Fitting a nanobody to a charged helical surface

A binder to this site must cover exposed nonpolar side chains that lie among acidic and basic ones, without stripping water from a charge and leaving it unpaired. The surface is mostly helical and belongs to a chemoreceptor zinc-binding domain-containing protein from Guyparkeria. Every structure and binding outcome here comes from computation, not experiment.

Target: MSASSQTLPDSFDYQAFIDGFEEVTYWHFDWYSRIMAVLLYNTPRPTLSEHECRFGRFLESHGAPPGRQGEFDKVHQLHVKMHKAADTLITSAEGGEQAEREAFDEFVELQSLFLATCFNLMRDAYSDSCELAQRQGMTPTI

Starting nanobody: EVQLVESGGGLVQAGGSLRLSCVASGITLSGNFNAWYRQPPGNERDWVATIGKRFSIYADSVKGRFTVSRDNAKNTLYLQMNSLEPEDTATYYCWDHYSNIWGQGTLVTVSS

Predicted starting complex, target first:
Amino acid sequence: MSASSQTLPDSFDYQAFIDGFEEVTYWHFDWYSRIMAVLLYNTPRPTLSEHECRFGRFLESHGAPPGRQGEFDKVHQLHVKMHKAADTLITSAEGGEQAEREAFDEFVELQSLFLATCFNLMRDAYSDSCELAQRQGMTPTI
Amino acid sequence: EVQLVESGGGLVQAGGSLRLSCVASGITLSGNFNAWYRQPPGNERDWVATIGKRFSIYADSVKGRFTVSRDNAKNTLYLQMNSLEPEDTATYYCWDHYSNIWGQGTLVTVSS
């Protein structure tokens, strides 16, 4: 049996996925921090479009690691929910209204689950990469 | 000892309904994220639904048919499954994010 076993497709580039996903996760955390700065200090807002942010573009241009579609879909949904929540909060603040406590708390909760899900996906992709490298007698790329 | 115990699985005809339960002991479910996953025969475990304190999210394949909920007084997670399809046949697992503990699973078989 070749090292490309039937559980891991030969063509998936784990290093490219993990490096790219890590980078856009960092920028999405930066985005979250800038949303919080708008709400606290009225700084200029970042984009509210999930399609314009680096994370969103990554999701639209990449598929899930093999066997990880469920977690990837979960990340997709959380990402959309985060942008919707931020839009609501920013729109209220720009209209001169205090953000509803419940809406703010939801945004914080979404961030917590989003990051945890992203970290789990990266860890799983890394573990899969290591298993593939072991089957091929190679050092993992990551 | 932390335990999650699923129940409510069984054989059901397509179009039918089932409600799964997951009783937790040794932890409190209401303060964290909990999820249902399923493993179809011969396939990998796949995400179904997640419930947090303020929201729930669903895999696209089950949206509108499945509902996740919690009963805090009973420390129990539920999955209401309606309009079941043969493709929903799987062992269903509950999962607690905080403890990273899985239940033993409950089998759901949907016949055509």
């Amino acid at each position: 049996m070749s090292a490309s076993s039937q559980t891991l497709p030969d063509s998936f580039d784990y290093q490219a996925f993990i490096d790219g996903f890590e980078e856009v996760t960092y920028w999405h955390f930066d985005w979250y921090s800038r949303i919080m700065a708008v709400l606290l200090y009225n700084t200029p807002r970042p984009t509210l479009s999930e399609h314009e942010c680096r994370f969103g573009r990554f999701l639209e241009s990449h598929g899930a690691p093999p066997g990880r579609q469920g977690e990837f879909d979960k990340v997709h949904q959380l990402h959309v929910k985060m942008h919707k929540a931020a839009d609501t909060l920013i729109t209220s603040a720009e209209g001169g209204e205090q953000a509803e406590r419940e809406a703010f708390d939801e945004f914080v909760e979404l961030q917590s689950l989003f990051l945890a899900t992203c970290f789990n996906l990266m860890r799983d992709a890394y573990s899969d990469s290591c298993e593939l490298a072991q089957r091929q007698g190679m050092t993992p790329t990551i | 000892e932390v335990q999650l115990v699923e129940s409510g699985g069984g054989l059901v005809q397509a179009g039918g309904s089932l409600r799964l339960s997951c009783v937790a002991s040794g932890i409190t479910l209401s303060g964290n994220f909990n999820a249902w996953y399923r493993q179809p025969p011969g396939n990998e475990r796949d995400w179904v639904a997640t419930i947090g304190k303020r929201f729930s999210i669903y895999a696209d394949s089950v949206k509108g048919r499945f509902t996740v909920s919690r009963d805090n007084a009973k420390n129990t997670l539920y999955l209401q499954m309606n309009s079941l399809e043969p493709e929903d046949t799987a062992t269903y697992y509950c999962w607690d994010h905080y403890s990273n503990i899985w239940g033993q699973g409950t089998l759901v078989t949907v016949s055509s």

Residues are numbered sequentially along each chain, not by an antibody scheme. The binder's CDR2 loop spans target K74, L78 and K81 on one side and D105, E106, E109, L110 and L113 on the other, while framework Y37 and W47 meet target E71 and K74, respectively. Each variant is built on the reference, the best design so far, and compared with it.

Variant 1 is I57E/W95V/H97M. Binder I57 packs against target K74, L78 and K81, while W95 and H97 in CDR3 graze target N120. Predicted binding is diminished. E57 forms a salt bridge with target K81 but leaves K74 and L78, V95 makes no steady contact, and M97 reaches target K74 and L113. An exposed ion pair may be poor compensation for lost nonpolar packing.

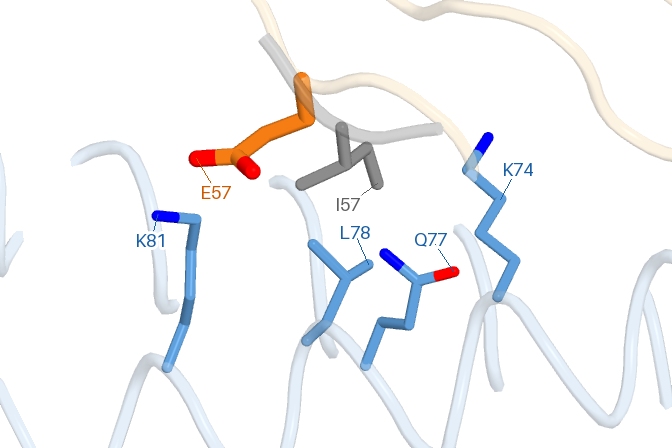
I57E beside target K74, Q77, L78 and K81, with the old side chain gray, the new one orange and target residues blue. Here and below, any dashes link polar atoms that lie close in one sampled model; the text follows the consensus of the predictions, so the two can differ.

Variant 2 is F33Q/S56R/I57K. Binder F33 in CDR1 rests on target E109 and L113, S56 has no steady partner, and I57 covers target K74, L78 and K81. The edits make predicted binding much weaker, and no reliable pose emerges. Losing two hydrophobic side chains while bringing positive charge toward target lysines is a plausible cause.

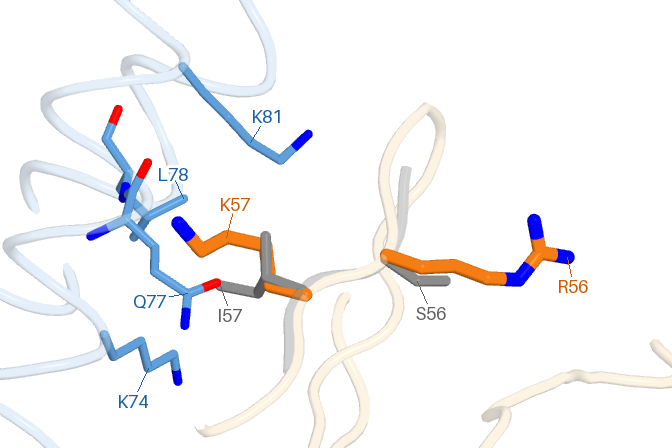
I57K/S56R laid onto the reference pose, near target K74, Q77, L78 and K81.

Variant 3 is G52A, at a CDR2 glycine that only brushes target E109. For the binder carrying it, the modelled association is favored over the reference. A52 now packs against target E109; its methyl group probably fills a small gap and may also stiffen the loop. This variant becomes the reference.

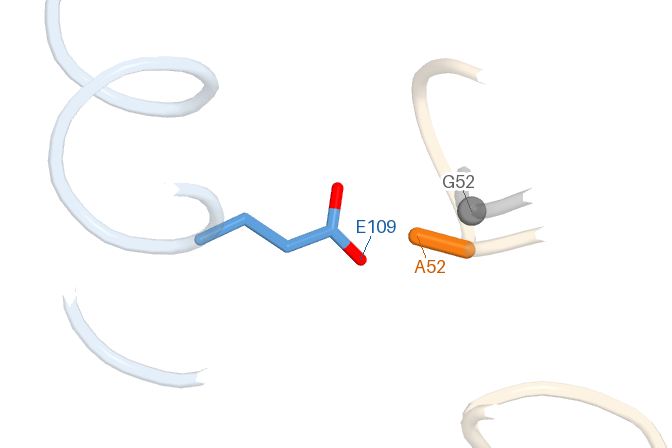
G52A beside target E109.

Variant 4 is R54K/F55D/A59T. Binder R54 lies along target D105, E106 and E109, pairing with D105. F55 packs against target E109, L110 and L113, and A59 skims Q77. The predicted hold on the target is far looser. The pose shifts, K54 merely grazes target E102, and binder T50 loses target K74. T59 hydrogen-bonds to target D73, and D55 pairs with K81 but sits near the like charge of E106. A carboxylate seems a poor substitute for a ring covering leucines.

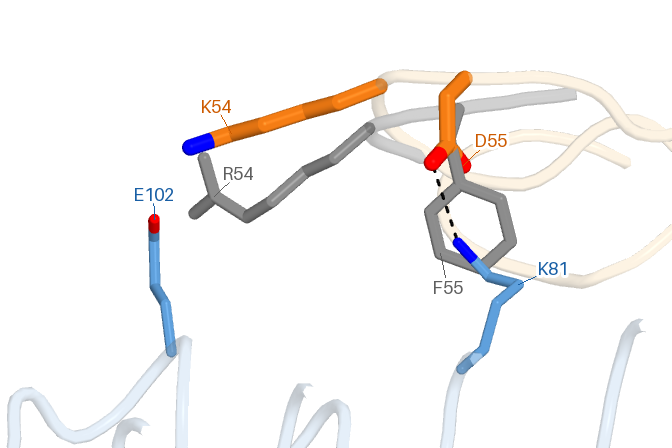
F55D/R54K near target K81 and E102, with the old binder laid onto the new pose.

Variant 5 is F33Y/T50E/A52R/H97K. Binder F33 contacts target E109, S112 and L113, and A52 touches E109. T50 hydrogen-bonds to target K74 and packs against L113, while H97 meets A116 and N120. With these edits in place, the binder is expected to bind much worse, and no dependable complex is found. Long charged side chains may not fit where small residues sat at 50 and 52.

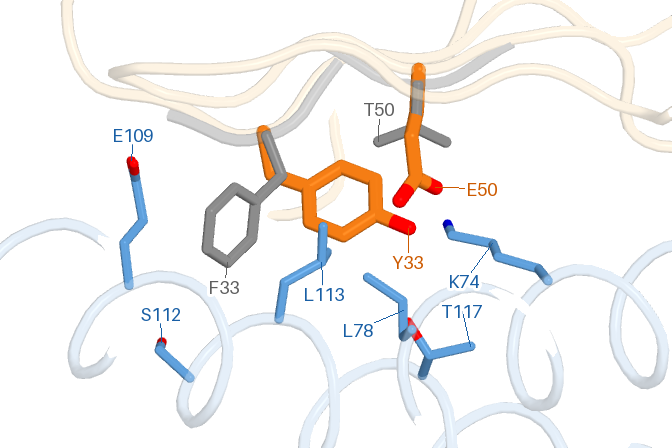
F33Y/T50E laid onto the reference pose, among target K74, L78, E109, S112, L113 and T117.

Variant 6 is N32H/R54H/S99T. Of these binder residues, only R54 steadily touches the target, at D105, E106 and E109. Introduced into the reference, the edits produce essentially no net change in predicted binding. H54 gives up the salt bridge but hydrogen-bonds to target E102 and E109 and still packs against D105 and E106. Polar contacts can apparently stand in for the ion pair here. The reference stays.

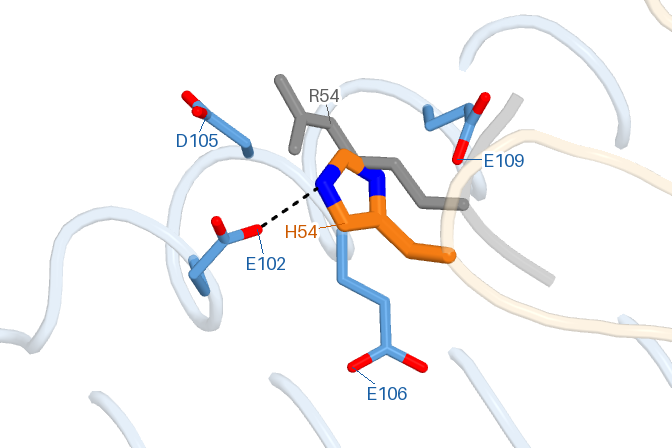
R54H beside target E102, D105, E106 and E109.

Variant 7 is A52I/K53Y/R54H. Binder A52 packs against target E109, the backbone of K53 hydrogen-bonds to it, and R54 runs along the acidic patch. Predicted binding is greatly diminished, with no trustworthy pose. Because R54H was tolerated in variant 6, suspicion falls on the branched bulk of I52, the ring of Y53, or both.

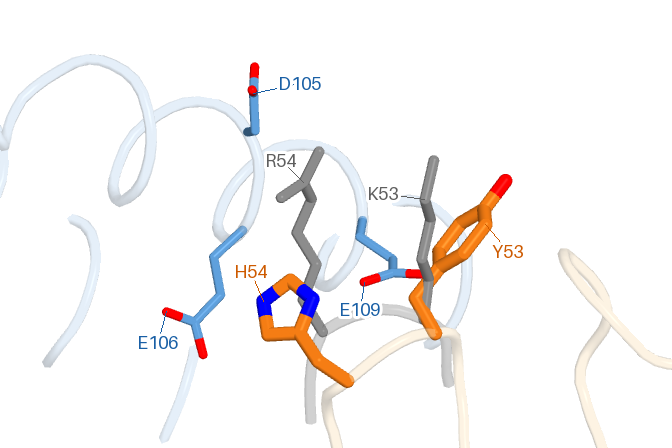
R54H/K53Y laid onto the reference pose, near target D105, E106 and E109.

Variant 8 is F33N/T50I/K53Y/R54I. Binder F33 and T50 share target L113, T50 also bonds to K74, and K53 and R54 hold E109 through their backbones. These edits make computed binding far weaker, and the binder finds no convincing placement. An aromatic ring, a hydroxyl and the charge facing the acids all disappear together, so the cause cannot be isolated.

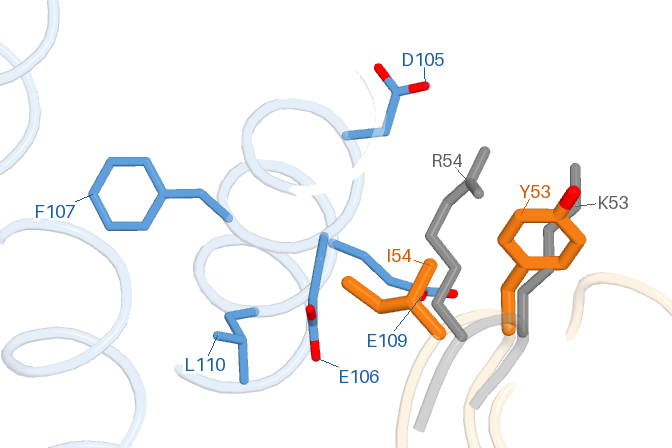
R54I/K53Y laid onto the reference pose, near target D105, E106, F107, E109 and L110.

Variant 9 is G31D/H97Q/Y98T. Binder G31 and Y98 have no steady contacts, while H97 packs against target A116 and hydrogen-bonds to N120. The predicted association is favored over the reference. Q97 hydrogen-bonds to target K74, T117 and N120, and binder F55 gains target E106. A flexible amide that both donates and accepts hydrogen bonds plausibly suits this polar spot, although D31 and T98 could help indirectly. All three edits enter the reference.

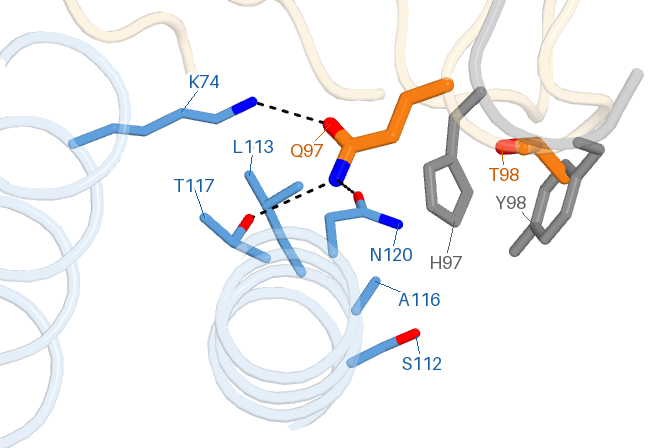
H97Q/Y98T near target K74, S112, L113, A116, T117 and N120.

Variant 10 is T50K/R54H/I57D/Q97R. Binder T50, I57 and Q97 all contact target K74, and R54 pairs with D105 and E109. The effect on the modelled hold is a large loosening, with no credible pose. K50 and R97 would replace hydrogen-bond acceptors with positive charges beside target K74, and D57 would remove hydrophobic cover from L78.

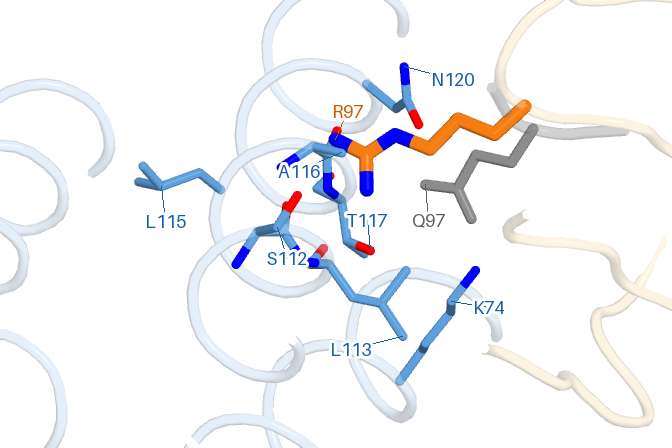
Q97R laid onto the reference pose, near target K74, L113, A116, T117 and N120.

Variant 11 is F33Y/R54M/F55W/I57V. Binder F33 and F55 flank target L113, R54 pairs with D105 and E109, and I57 spans K74, L78 and K81. So edited, the binder is predicted to bind much worse. Y33 hydrogen-bonds to target S112 but leaves E109, M54 forms no salt bridges, and V57 no longer reaches K74. W55 keeps its predecessor's partners. Several modest losses may be adding up.

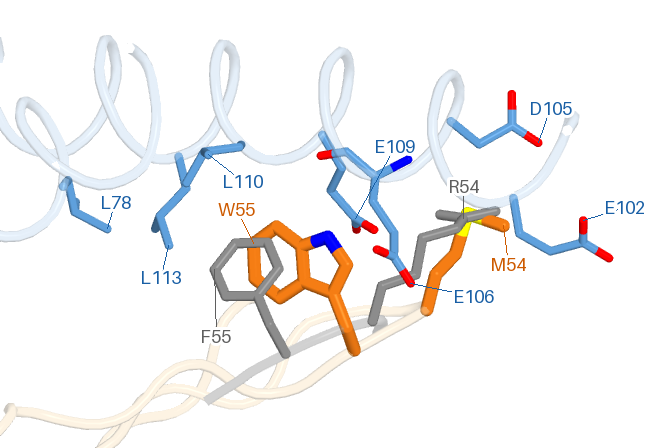
F55W/R54M among target L78, E102, D105, E106, E109, L110 and L113.

Variant 12 is L29V/N34L/Y58H/N100D. Of these binder residues, only Y58 has a steady contact, a backbone hydrogen bond to target Q77. The edits produce a predicted gain in binding. H58 keeps that bond, V29 and L34 make no steady contact, and D100 forms a salt bridge with target R123. That new pair, won without giving up packing, is the likeliest contributor, though it is not tested alone. All four edits are carried forward.

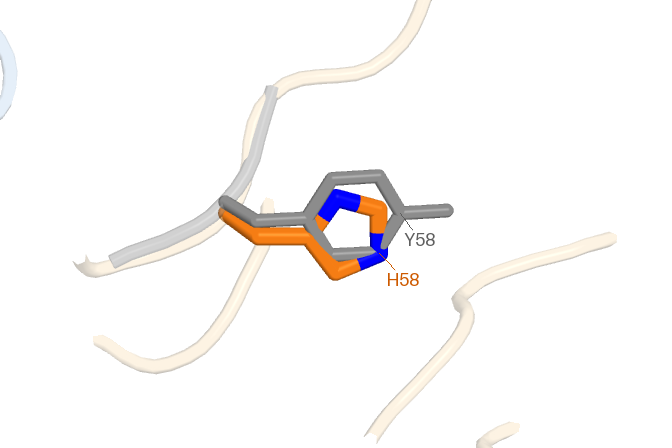
Y58H, with no target residue close enough to be drawn.

Variant 13 is A52G/R54H/S56T/H58Y. Binder A52 packs against target E109, and R54 now pairs with E102, D105 and E109. S56 has no steady partner, and the H58 backbone bonds to target Q77. Computed binding is diminished. G52 only brushes target E109, H54 keeps packing and hydrogen bonding but no salt bridges, and Y58 retains the backbone bond. Losing the methyl group that helped in variant 3 probably explains part of the decline.

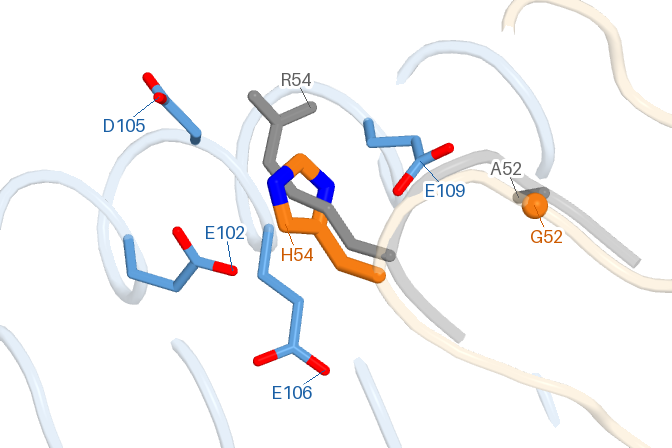
R54H/A52G beside target E102, D105, E106 and E109.

Variant 14 is A52K/K53T/R54W, replacing three consecutive binder residues that all contact target E109. It makes predicted binding far weaker, and no pose is reliable. Lysine might seem a natural partner for that glutamate, but like arginine and isoleucine it may be too large for position 52. W54 also removes the charge facing the acidic patch.

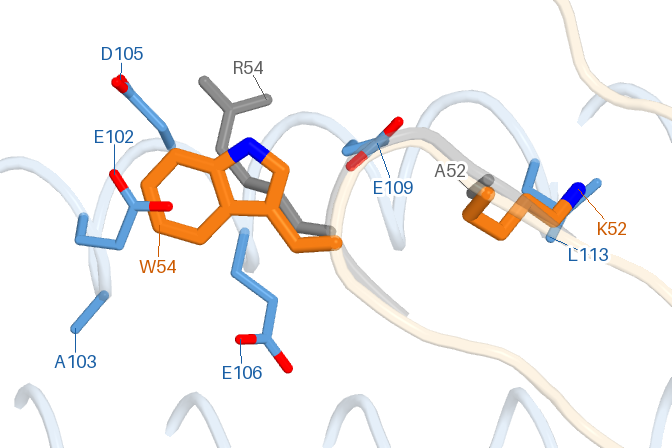
R54W/A52K laid onto the reference pose, near target E102, D105, E106, E109 and L113.

Variant 15 is F33Y/A52G/R54L/F55M. All four binder residues touch target E109; R54 also pairs with E102 and D105, and both phenylalanines cover L113. The modelled association is strongly disfavored relative to the reference. Y33 adds a hydrogen bond to target S112, but G52 loses its packing, L54 cannot form salt bridges, and M55 leaves target K81 and L113. The added bond appears too little to offset a weakened CDR2.

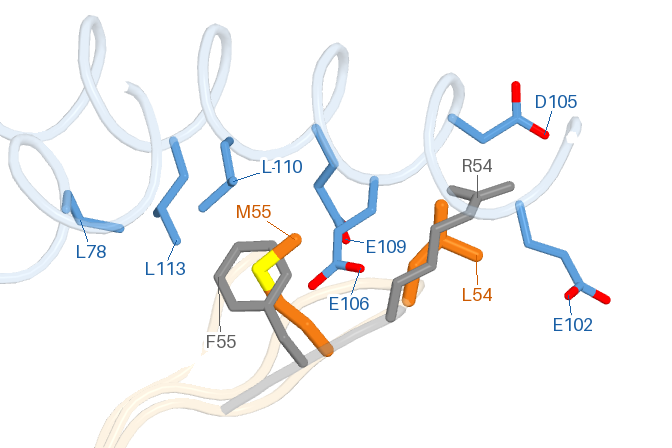
R54L/F55M among target L78, E102, D105, E106, E109, L110 and L113.

Variant 16 is F33L/A59T/W95S/D100E. Binder F33 packs against target E109, S112 and L113, and D100 pairs with R123. A59 skims target Q77, and W95 lightly touches E71, K74 and N120. The expected hold is much looser. L33 keeps only target L113, T59 grazes D73, and neither S95 nor E100 makes steady contact. Binder Y37 and T50 also lose their hydrogen bonds to target E71 and K74, hinting that the bulky W95 supports its neighbors.

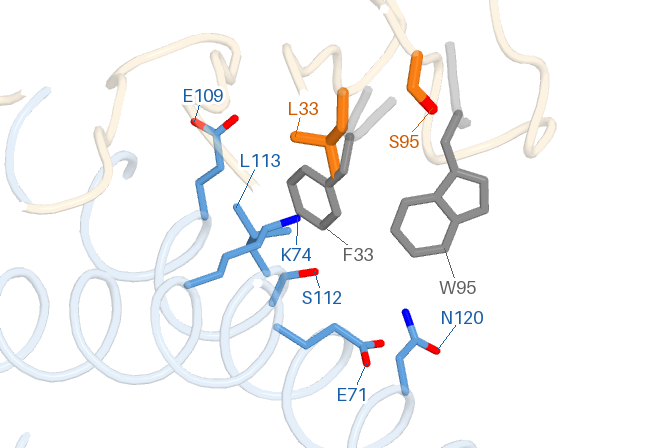
F33L/W95S near target E71, K74, E109, S112, L113 and N120.

The best design is variant 12, which carries L29V/G31D/N34L/G52A/Y58H/H97Q/Y98T/N100D and is predicted to bind far better than the start, with a confidently modelled interface.

Final nanobody: EVQLVESGGGLVQAGGSLRLSCVASGITVSDNFLAWYRQPPGNERDWVATIAKRFSIHADSVKGRFTVSRDNAKNTLYLQMNSLEPEDTATYYCWDQTSDIWGQGTLVTVSS

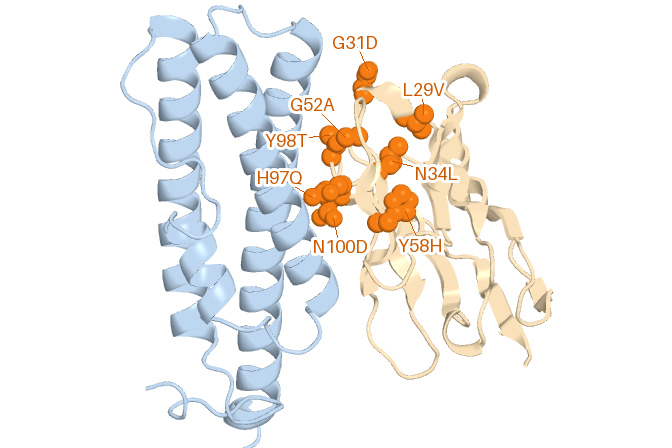
The final complex, with the target pale blue, the binder pale orange and side chains that differ from the start as orange spheres.

The predictions favor hydrophobic cover ringed by matched polar groups. Binder F33 and F55 cover target L113, with F55 reaching L110, and I57 covers target L78 and the stem of K81. Position 52 favors alanine against target E109, the only preference isolated by a single edit. Position 54 suits arginine facing target E102, D105 and E109, with histidine tolerated in one setting. Neutral hydrogen-bonding side chains, T50 and Q97, suit target K74, and a short acid at 100 suits target R123. Framework Y37 and W47 complete the interface at target E71, K74 and Q77.

The predictions disfavor bulk at 52, positive charge near target K74, charged replacements at 55 or 57, and shrinking F33 or W95. These warnings are less certain, because each comes from edits made in combination.